A minibinder for a cupin domain

How can a small helical protein complement a surface where greasy side chains, charged groups and exposed backbone lie close together? Covering nonpolar atoms is generally favorable, but polar groups that lose their water need new partners. This is the problem posed by a site on a cupin domain-containing protein from Bacillota.

Target sequence: MKVVKRRQLEGQENLQPLRILISGKNNEKNDCLAGLAFLYPGQRIPSSGFLLHPTEEFLYVKSGTIRIETHKEWDVAEEGDLILMPPCEPHFNVNISDKQAELLWCRSSA

Starting binder: MLYKEYAALARLAEAYEKQLAENPDPETSKKLNAVYKRGGAIYEASPEIREAAVKELSKMTDEEVNKFYEKALKQ

The predicted pose of the binder on its target:
């Protein structure tokens, strides 16, 4: 059992907006990757280009309002919403609210 | 083939994400952004490649993925 304390993440927001709280054992496929993402109002993740993941991602909006865009479509997720992102689907997220957004994300490791 | 490179880029992005979780560091962040940029360019040119790449992901060895490492860094 592993607990990652949220206080351990405070003050690290500027280095990487996506954070891995829990990663699987060394080099084991299908292990869990999970983390938090924090977006200032108007912030885009990534700052340019598109995120790319090798496995399906579940995203939960803990706070704020997020616009998620792919090359084909976009949608808006509000506090309490879940998003399912297919593997290898390029996308980006924008916080379109006037407050800091917080997302929980989870996917299996490839 | 291009779909193998795309699949390799997706796995490289995850490897860099794991590395950043252990050791936050600007150089690894730059490499991750380069992988995202290259992957985006491939997808934009050939969007149909995604499904082939997904099928290939479970077959690729770490050696095959590392073969494409330098291509991502040359962007």
């Amino acid at each position: 059992m592993k607990v990652v304390k949220r206080r351990q993440l405070e003050g690290q927001e500027n280095l990487q907006p996506l954070r891995i709280l829990i990663s699987g054992k060394n080099n084991e496929k299908n292990d869990c990757l999970a983390g938090l993402a924090f977006l200032y109002p108007g912030q885009r993740i990534p700052s340019s280009g598109f995120l790319l993941h090798p496995t399906e991602e579940f995203l939960y909006v803990k706070s704020g309002t997020i616009r998620i865009e792919t090359h084909k479509e976009w949608d808006v997720a509000e506090e309490g919403d879940l998003i399912l992102m297919p593997p290898c689907e390029p996308h980006f997220n924008v916080n379109i609210s006037d407050k800091q957004a917080e997302l929980l994300w989870c996917r299996s490791s490839a | 083939m291009l779909y193998k490179e795309y699949a390799a880029l997706a796995r490289l992005a995850e490897a860099y994400e794991k590395q950043l979780a252990e050791n936050p560091d600007p150089e690894t962040s730059k490499k991750l952004n380069a992988v995202y940029k290259r992957g985006g360019a491939i997808y934009e040119a050939s969007p149909e490649i995604r499904e082939a790449a997904v099928k290939e992901l479970s077959k690729m060895t770490d050696e095959e993925v590392n073969k494409f490492y330098e291509k991502a860094l040359k962007q």

All structures and outcomes here are computed predictions, not laboratory measurements.

The binder's helix 1 runs past target Leu52, Pro54, Leu33, Arg107 and Ile20. Helix 2 meets target Phe50, His71 and Pro90, and helix 3 lies against the target loop from Pro87 to Glu89. Residues belong to the binder unless marked as the target's. Each candidate is made from and compared with the template, the best design so far, and its substitutions are kept only if it becomes the new template.

1. Problem: What does p.Ala10Val do in helix 1?

Solution: Predicted binding is weaker. Alanine rests against target Leu52 and Pro54, and valine also reaches target His53 and Cys88. The added contact brings no benefit, suggesting that a branched side chain crowds this spot.

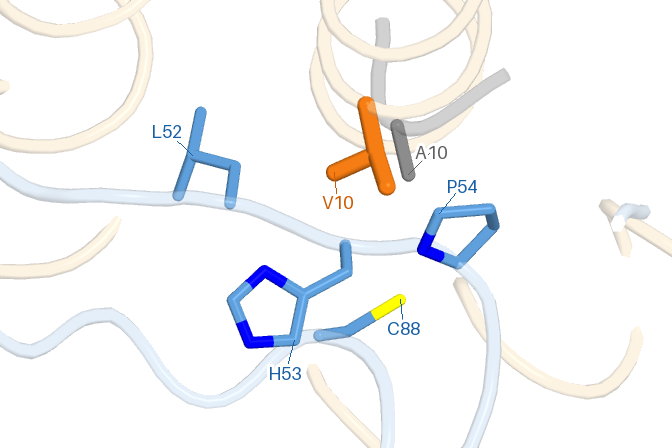
Substitution p.Ala10Val, with the old side chain gray, the new one orange, and target Leu52, His53, Pro54 and Cys88 blue. Each close-up shows one of several predicted models, with close polar atoms joined by dashes; the text follows the consensus of the predictions, so the two can differ.

2. Problem: How does p.Glu14His/p.Glu17Gln, also in helix 1, fare?

Solution: This candidate is a poorer predicted binder. Both glutamates form salt bridges with target Arg107, whereas their replacements offer it only hydrogen bonds. Position 14 also loses its hydrogen bonds to target Ser109 and Ala110, and Lys18 loses its own to that serine. Neutral partners seem a poor exchange for acids beside this arginine.

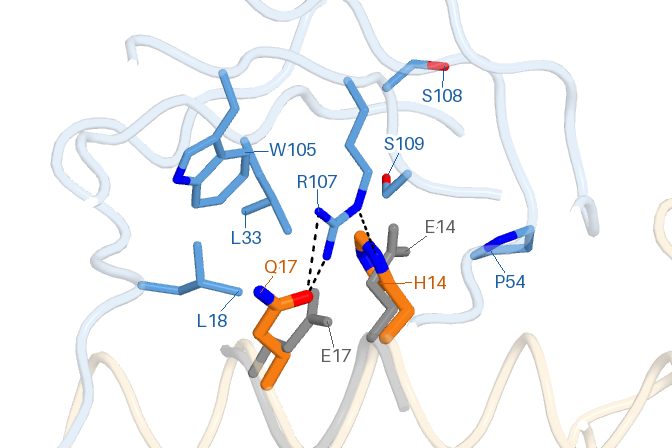
Substitutions p.Glu14His/p.Glu17Gln near target Leu33, Pro54, Arg107 and Ser109.

3. Problem: What follows from p.Ala10Glu/p.Tyr36Phe/p.Glu44Tyr, across helices 1 and 2?

Solution: Predicted affinity decreases sharply, and the binder cannot be placed reliably. Forcing a charge into alanine's space against target Leu52 and Pro54 is a plausible cause, but the substitutions are not tested separately.

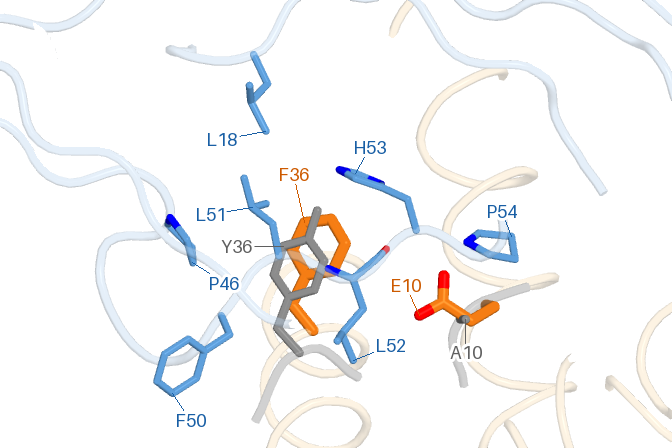
Substitutions p.Ala10Glu/p.Tyr36Phe with target Phe50, Leu51, Leu52 and Pro54.

4. Problem: What happens with p.Ser29Glu/p.Tyr36Trp/p.Tyr43Asn in helix 2?

Solution: Predicted binding is much weaker. Position 29 still only grazes target Gln16, Trp36 adds target Leu52 to the tyrosine's contacts, and Asn43 stays against target His71 and Pro90. Elsewhere, Arg50 comes close to the like charge of target Lys72. That repulsion, tryptophan's bulk or the missing ring at 43 could each contribute.

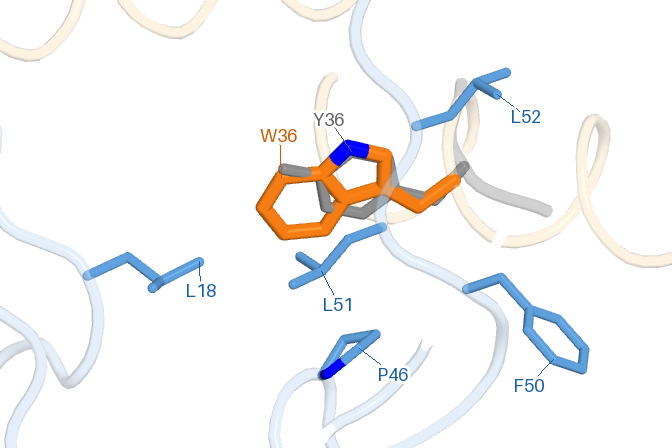
Substitution p.Tyr36Trp beside target Pro46, Phe50, Leu51 and Leu52.

5. Problem: How does p.Leu9Ala/p.Tyr36His, in helices 1 and 2, compare?

Solution: The pair is predicted to be damaging. His36 keeps target Phe50 and Leu51 but loses target Pro46, while position 9 remains at the fringe of target Leu52. These small changes do not reveal which substitution is responsible.

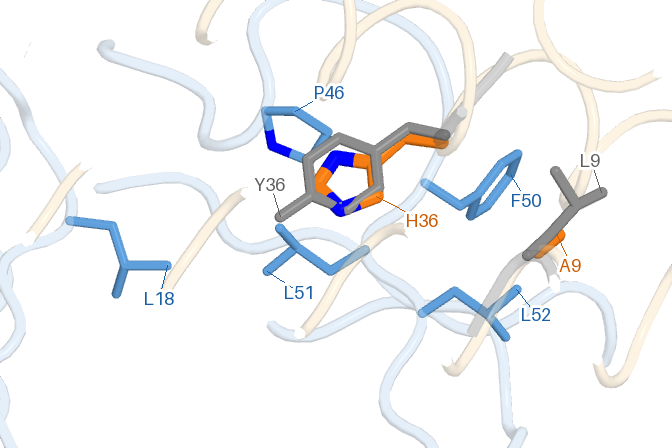
Substitutions p.Leu9Ala/p.Tyr36His near target Pro46, Phe50, Leu51 and Leu52.

6. Problem: What is the effect of p.Tyr43His/p.Arg50Val, in helices 2 and 3?

Solution: Predicted affinity decreases. His43 retains target His71 and Pro90, but Val50 touches only target Cys88, giving up arginine's salt bridge to target Glu89 and its hydrogen bond to the backbone of target Pro87. Those losses may outweigh the new hydrogen bonds from Ser29 to target Leu15 and Gln16.

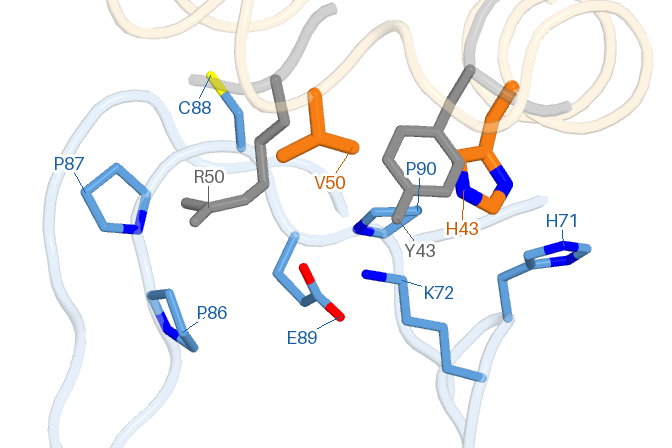
Substitutions p.Tyr43His/p.Arg50Val with target His71, Pro87, Cys88, Glu89 and Pro90.

7. Problem: What does p.Glu17Leu/p.Pro24Ala do in helix 1 and the following loop?

Solution: It gives a far poorer predicted binder, with no trustworthy docked structure. Leucine cannot replace the salt bridge to target Arg107. Pro24 hardly meets the target, but removing its rigid ring might also loosen the loop.

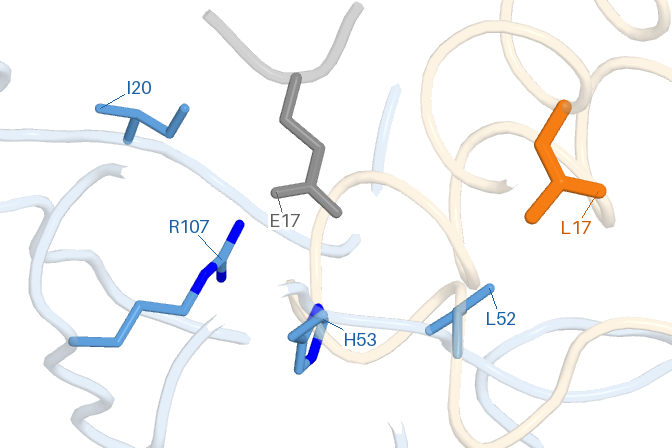
Substitution p.Glu17Leu, with the variant laid onto the earlier design's pose, near target Ile20 and Arg107.

8. Problem: How does p.Glu17Asn/p.Arg50Gln, in helices 1 and 3, turn out?

Solution: Predicted binding is weaker. Asn17 hydrogen-bonds to target Arg19, and Gln50 preserves the bond to the backbone of target Pro87. However, the salt bridges to target Arg107 and Glu89 from these positions disappear, as does Glu14's bond to target Ser109. Hydrogen bonding apparently does not make up for charge pairing here.

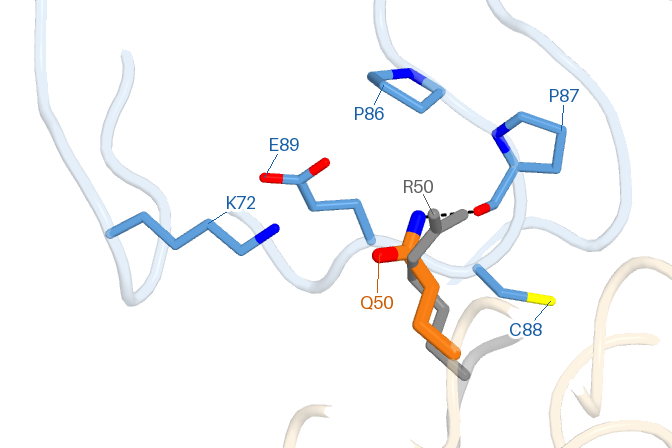
Substitution p.Arg50Gln beside target Pro87, Cys88 and Glu89.

9. Problem: What comes of p.Ala21Asn, late in helix 1?

Solution: It is predicted to be tolerated, with no clear gain, so the template stays. Asparagine keeps alanine's contact with target Ile20 and hydrogen-bonds to its backbone, while Tyr43 gains a bond to target Glu89. The new bonds may only repay the cost of shedding water.

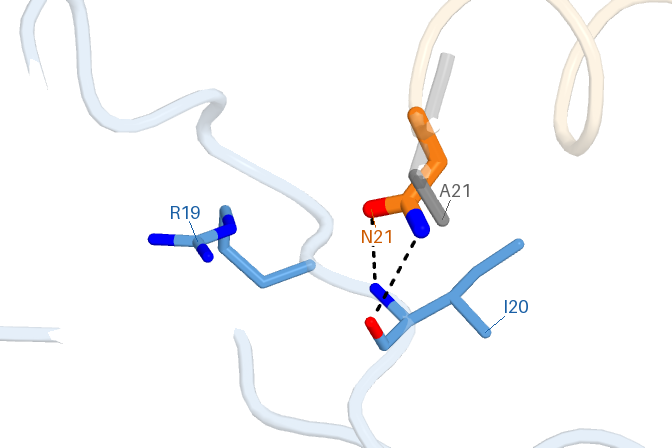
Substitution p.Ala21Asn next to target Arg19 and Ile20.

10. Problem: What does p.Glu17Met do in helix 1?

Solution: Predicted affinity decreases. Methionine settles against target Ile20 and Trp105, but the salt bridge to target Arg107 goes, along with Glu14's hydrogen bond to target Ser109. This isolated substitution suggests that charge is worth more at 17 than nonpolar contact.

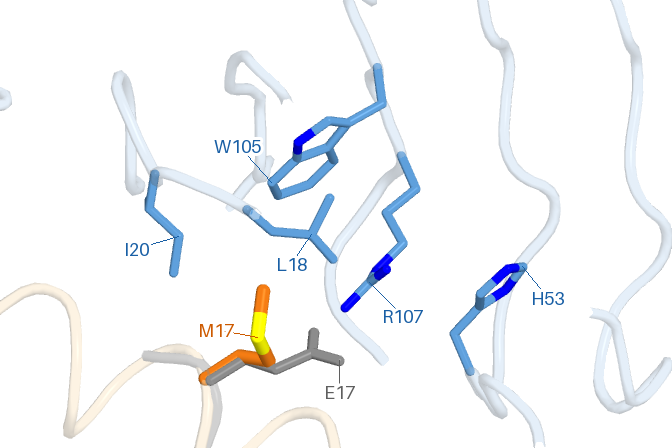
Substitution p.Glu17Met with target Ile20, Trp105 and Arg107.

11. Problem: How does p.Ala21Lys/p.Tyr36Lys/p.Glu44Leu, in helices 1 and 2, fare?

Solution: The combination is predicted to be severely damaging, and the binder's position becomes uncertain. The original residues touch target Ile20, Phe50 and His71. Adding lysines while removing an acid may be unfavorable at a site bearing several basic residues, though there are no reliable contacts to confirm this.

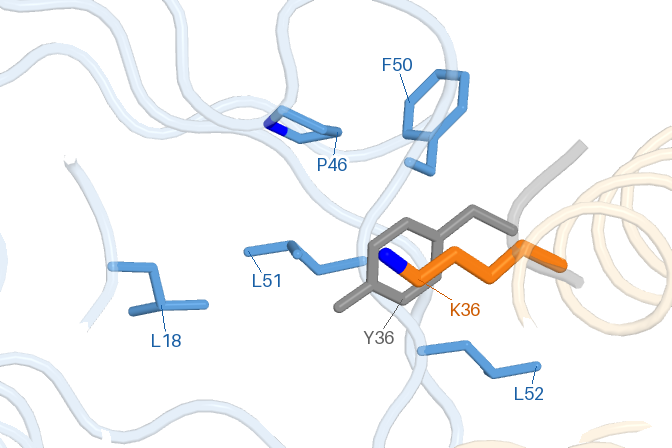
Substitution p.Tyr36Lys near target Pro46, Phe50, Leu51 and Leu52.

12. Problem: What follows from p.Tyr6Phe/p.Leu32Phe, in helices 1 and 2?

Solution: The result is a poorer predicted binder. Phe6 keeps target Leu52 and reaches target Pro90, but lacks the hydroxyl that bonds to the backbone of target Cys88. Phe32 has no lasting target contact. New packing elsewhere, including Glu44 against target Phe50, does not compensate. The hydroxyl may matter, although Phe32 could also disturb the fold.

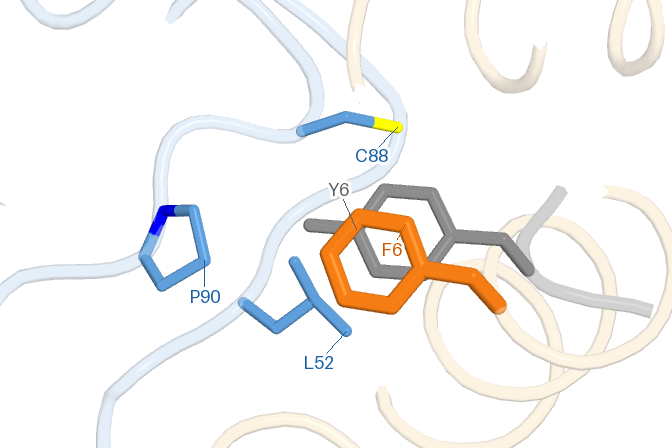
Substitution p.Tyr6Phe beside target Leu52, Cys88 and Pro90.

13. Problem: What happens with p.Ala21Asn/p.Tyr36Glu/p.Glu70Asp, in helices 1, 2 and 4?

Solution: Predicted binding is stronger, and this candidate becomes the template. Asn21 again bonds to the backbone of target Ile20, and Tyr43 to target Glu89. Glu36 merely brushes the target's Phe50 loop, where tyrosine sat closely, and position 70 stays out of the interface. Since p.Ala21Asn alone is neutral, the gain seems to need at least one of the other substitutions, but the contacts do not explain it.

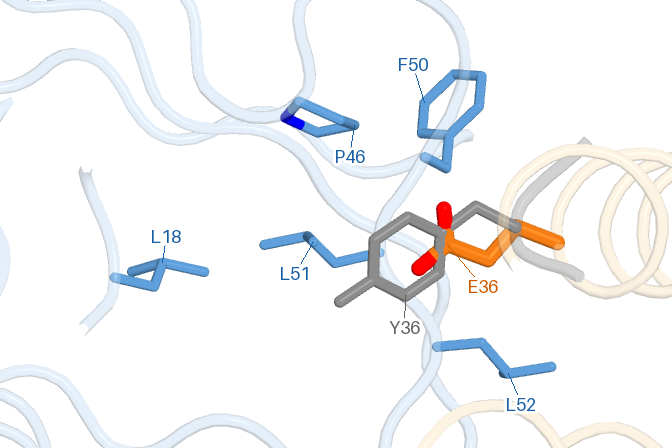
Substitution p.Tyr36Glu with target Pro46, Phe50, Leu51 and Leu52.

14. Problem: What is the effect of p.Gly40Ser in helix 2?

Solution: It is predicted to be advantageous and joins the template. Glycine has no steady partner, whereas serine hydrogen-bonds to target His71. A short polar side chain appears to suit the gap, and replacing flexible glycine may also steady the helix.

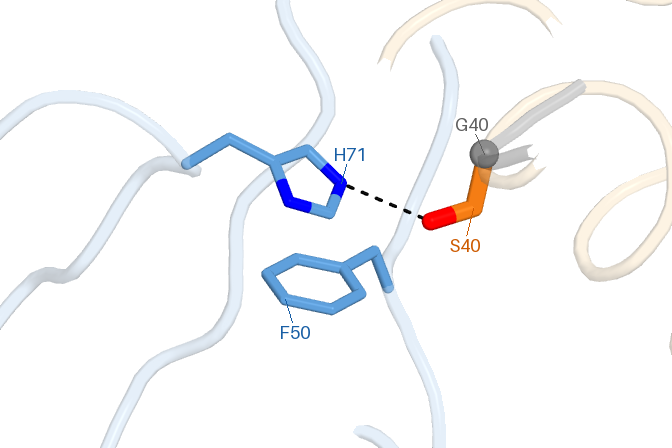
Substitution p.Gly40Ser near target Phe50 and His71.

15. Problem: How does p.Tyr6Glu in helix 1 compare?

Solution: Predicted affinity decreases. Tyrosine lies against target Leu52 and Cys88 and bonds to the latter's backbone, while glutamate only skims the leucine. Ser40 gains contact with target Phe50, but losing both ring and hydroxyl probably costs more.

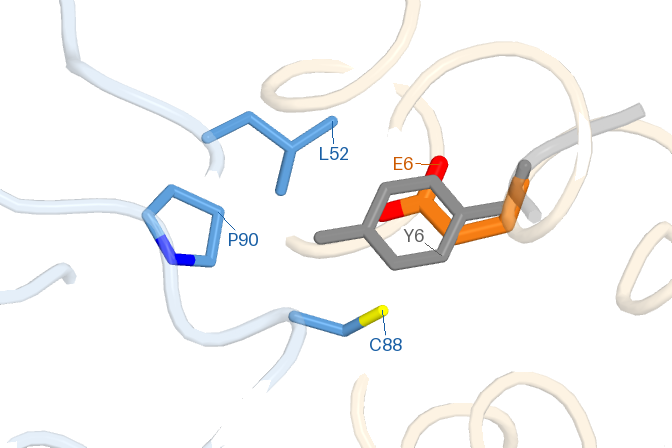
Substitution p.Tyr6Glu with target Leu52, Cys88 and Pro90.

16. Problem: What comes of p.Tyr6Ile/p.Leu20Arg/p.Tyr43Asn, in helices 1 and 2?

Solution: This is a much poorer predicted binder. Ile6 keeps its neighbors but loses the bond to target Cys88, and Asn43 retains target His71 while losing target Glu89 and Pro90. The hydrogen bonds from Ser40 to target His71 and from Arg50 to target Pro87 also vanish. Arg20 now bonds to target Gln16, and the Glu36 backbone to that of target Phe50, suggesting a shifted binder that gives up more than it gains.

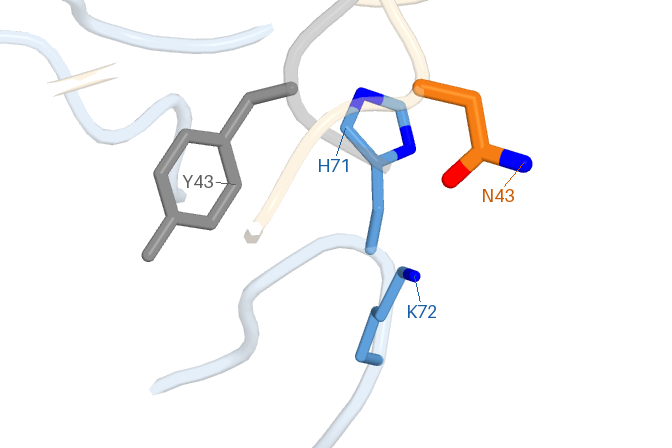
Substitution p.Tyr43Asn, with the old binder laid onto the new pose, beside target His71 and Lys72.

17. Problem: What does p.Glu44Gln/p.Leu57Val do in helices 2 and 3?

Solution: Predicted affinity increases, and both substitutions enter the template. Gln44 still touches target His71 and Val57 still touches target Pro54, while Arg11 newly meets target Ala110. Removing a charge or trimming a side chain may improve the fit, but the nearly unchanged contacts leave the cause open.

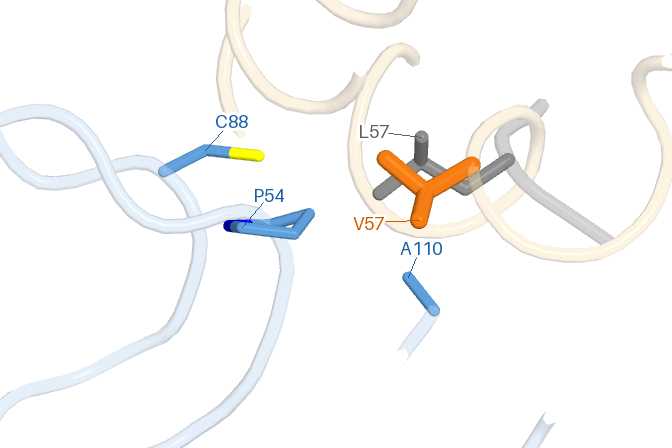
Substitution p.Leu57Val near target Pro54, Cys88 and Ala110.

18. Problem: How does p.Lys18Ile in helix 1 turn out?

Solution: Predicted binding is about the same, and the template keeps lysine. Isoleucine maintains contact with target Leu33 but cannot hydrogen-bond to target Ser109. Glu14 also loses its bonds to target Ser109 and Ala110, and Arg11 its contact with that alanine. Either these interactions contribute little, or nonpolar packing offsets their loss.

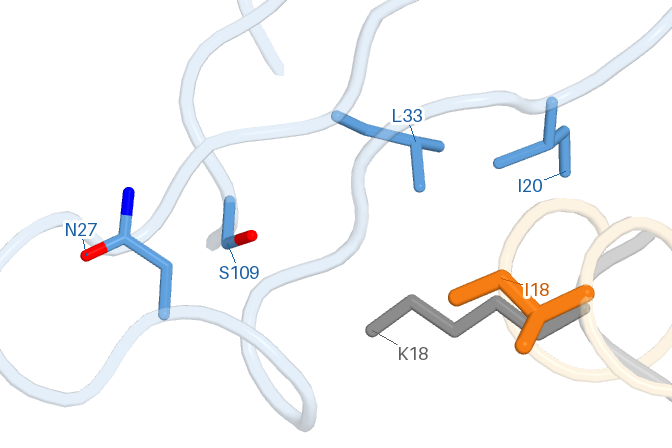
Substitution p.Lys18Ile with target Ile20, Asn27, Leu33 and Ser109.

The best design overall is candidate 17, a far better predicted binder than the start, with a confidently modelled interface. It carries p.Ala21Asn/p.Tyr36Glu/p.Gly40Ser/p.Glu44Gln/p.Leu57Val/p.Glu70Asp.

Final binder: MLYKEYAALARLAEAYEKQLNENPDPETSKKLNAVEKRGSAIYQASPEIREAAVKEVSKMTDEEVNKFYDKALKQ

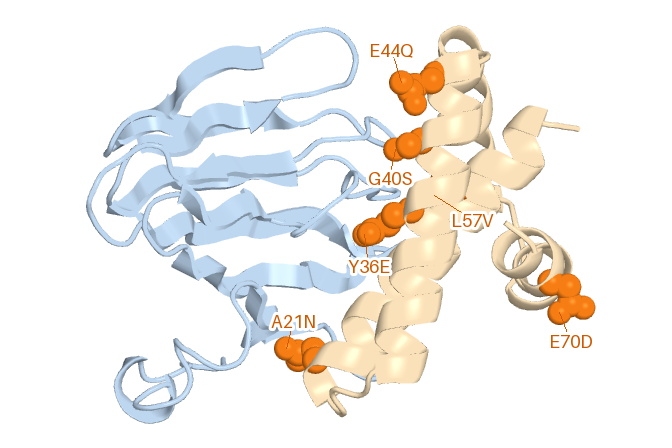
The whole final complex, with the target pale blue, the binder pale orange and side chains that differ from the start as orange spheres.

What does this target want from a binder? The predictions favor matched charges around closely fitted nonpolar contacts. On helix 1, that means glutamates at 14 and 17 facing target Arg107, a small alanine at 10 against target Leu52 and Pro54, and a tyrosine at 6 that reaches the backbone of target Cys88. Position 18 can cover target Leu33 with either lysine or isoleucine.

On helices 2 and 3, the predictions favor serine at 40 for target His71, tyrosine at 43 against target His71 and Pro90, and arginine at 50 for target Glu89 and the Pro87 backbone. Valines at 54 and 57 supply nonpolar contact with target prolines, and position 36 need not be aromatic. The evidence is most direct for positions 6, 10, 17 and 40, while that for 14, 43 and 50 comes from combined substitutions.

The predictions disfavor enlarging Ala10, neutralizing the salt bridges, or replacing Tyr6 or Tyr43, even when the change brings new contacts elsewhere.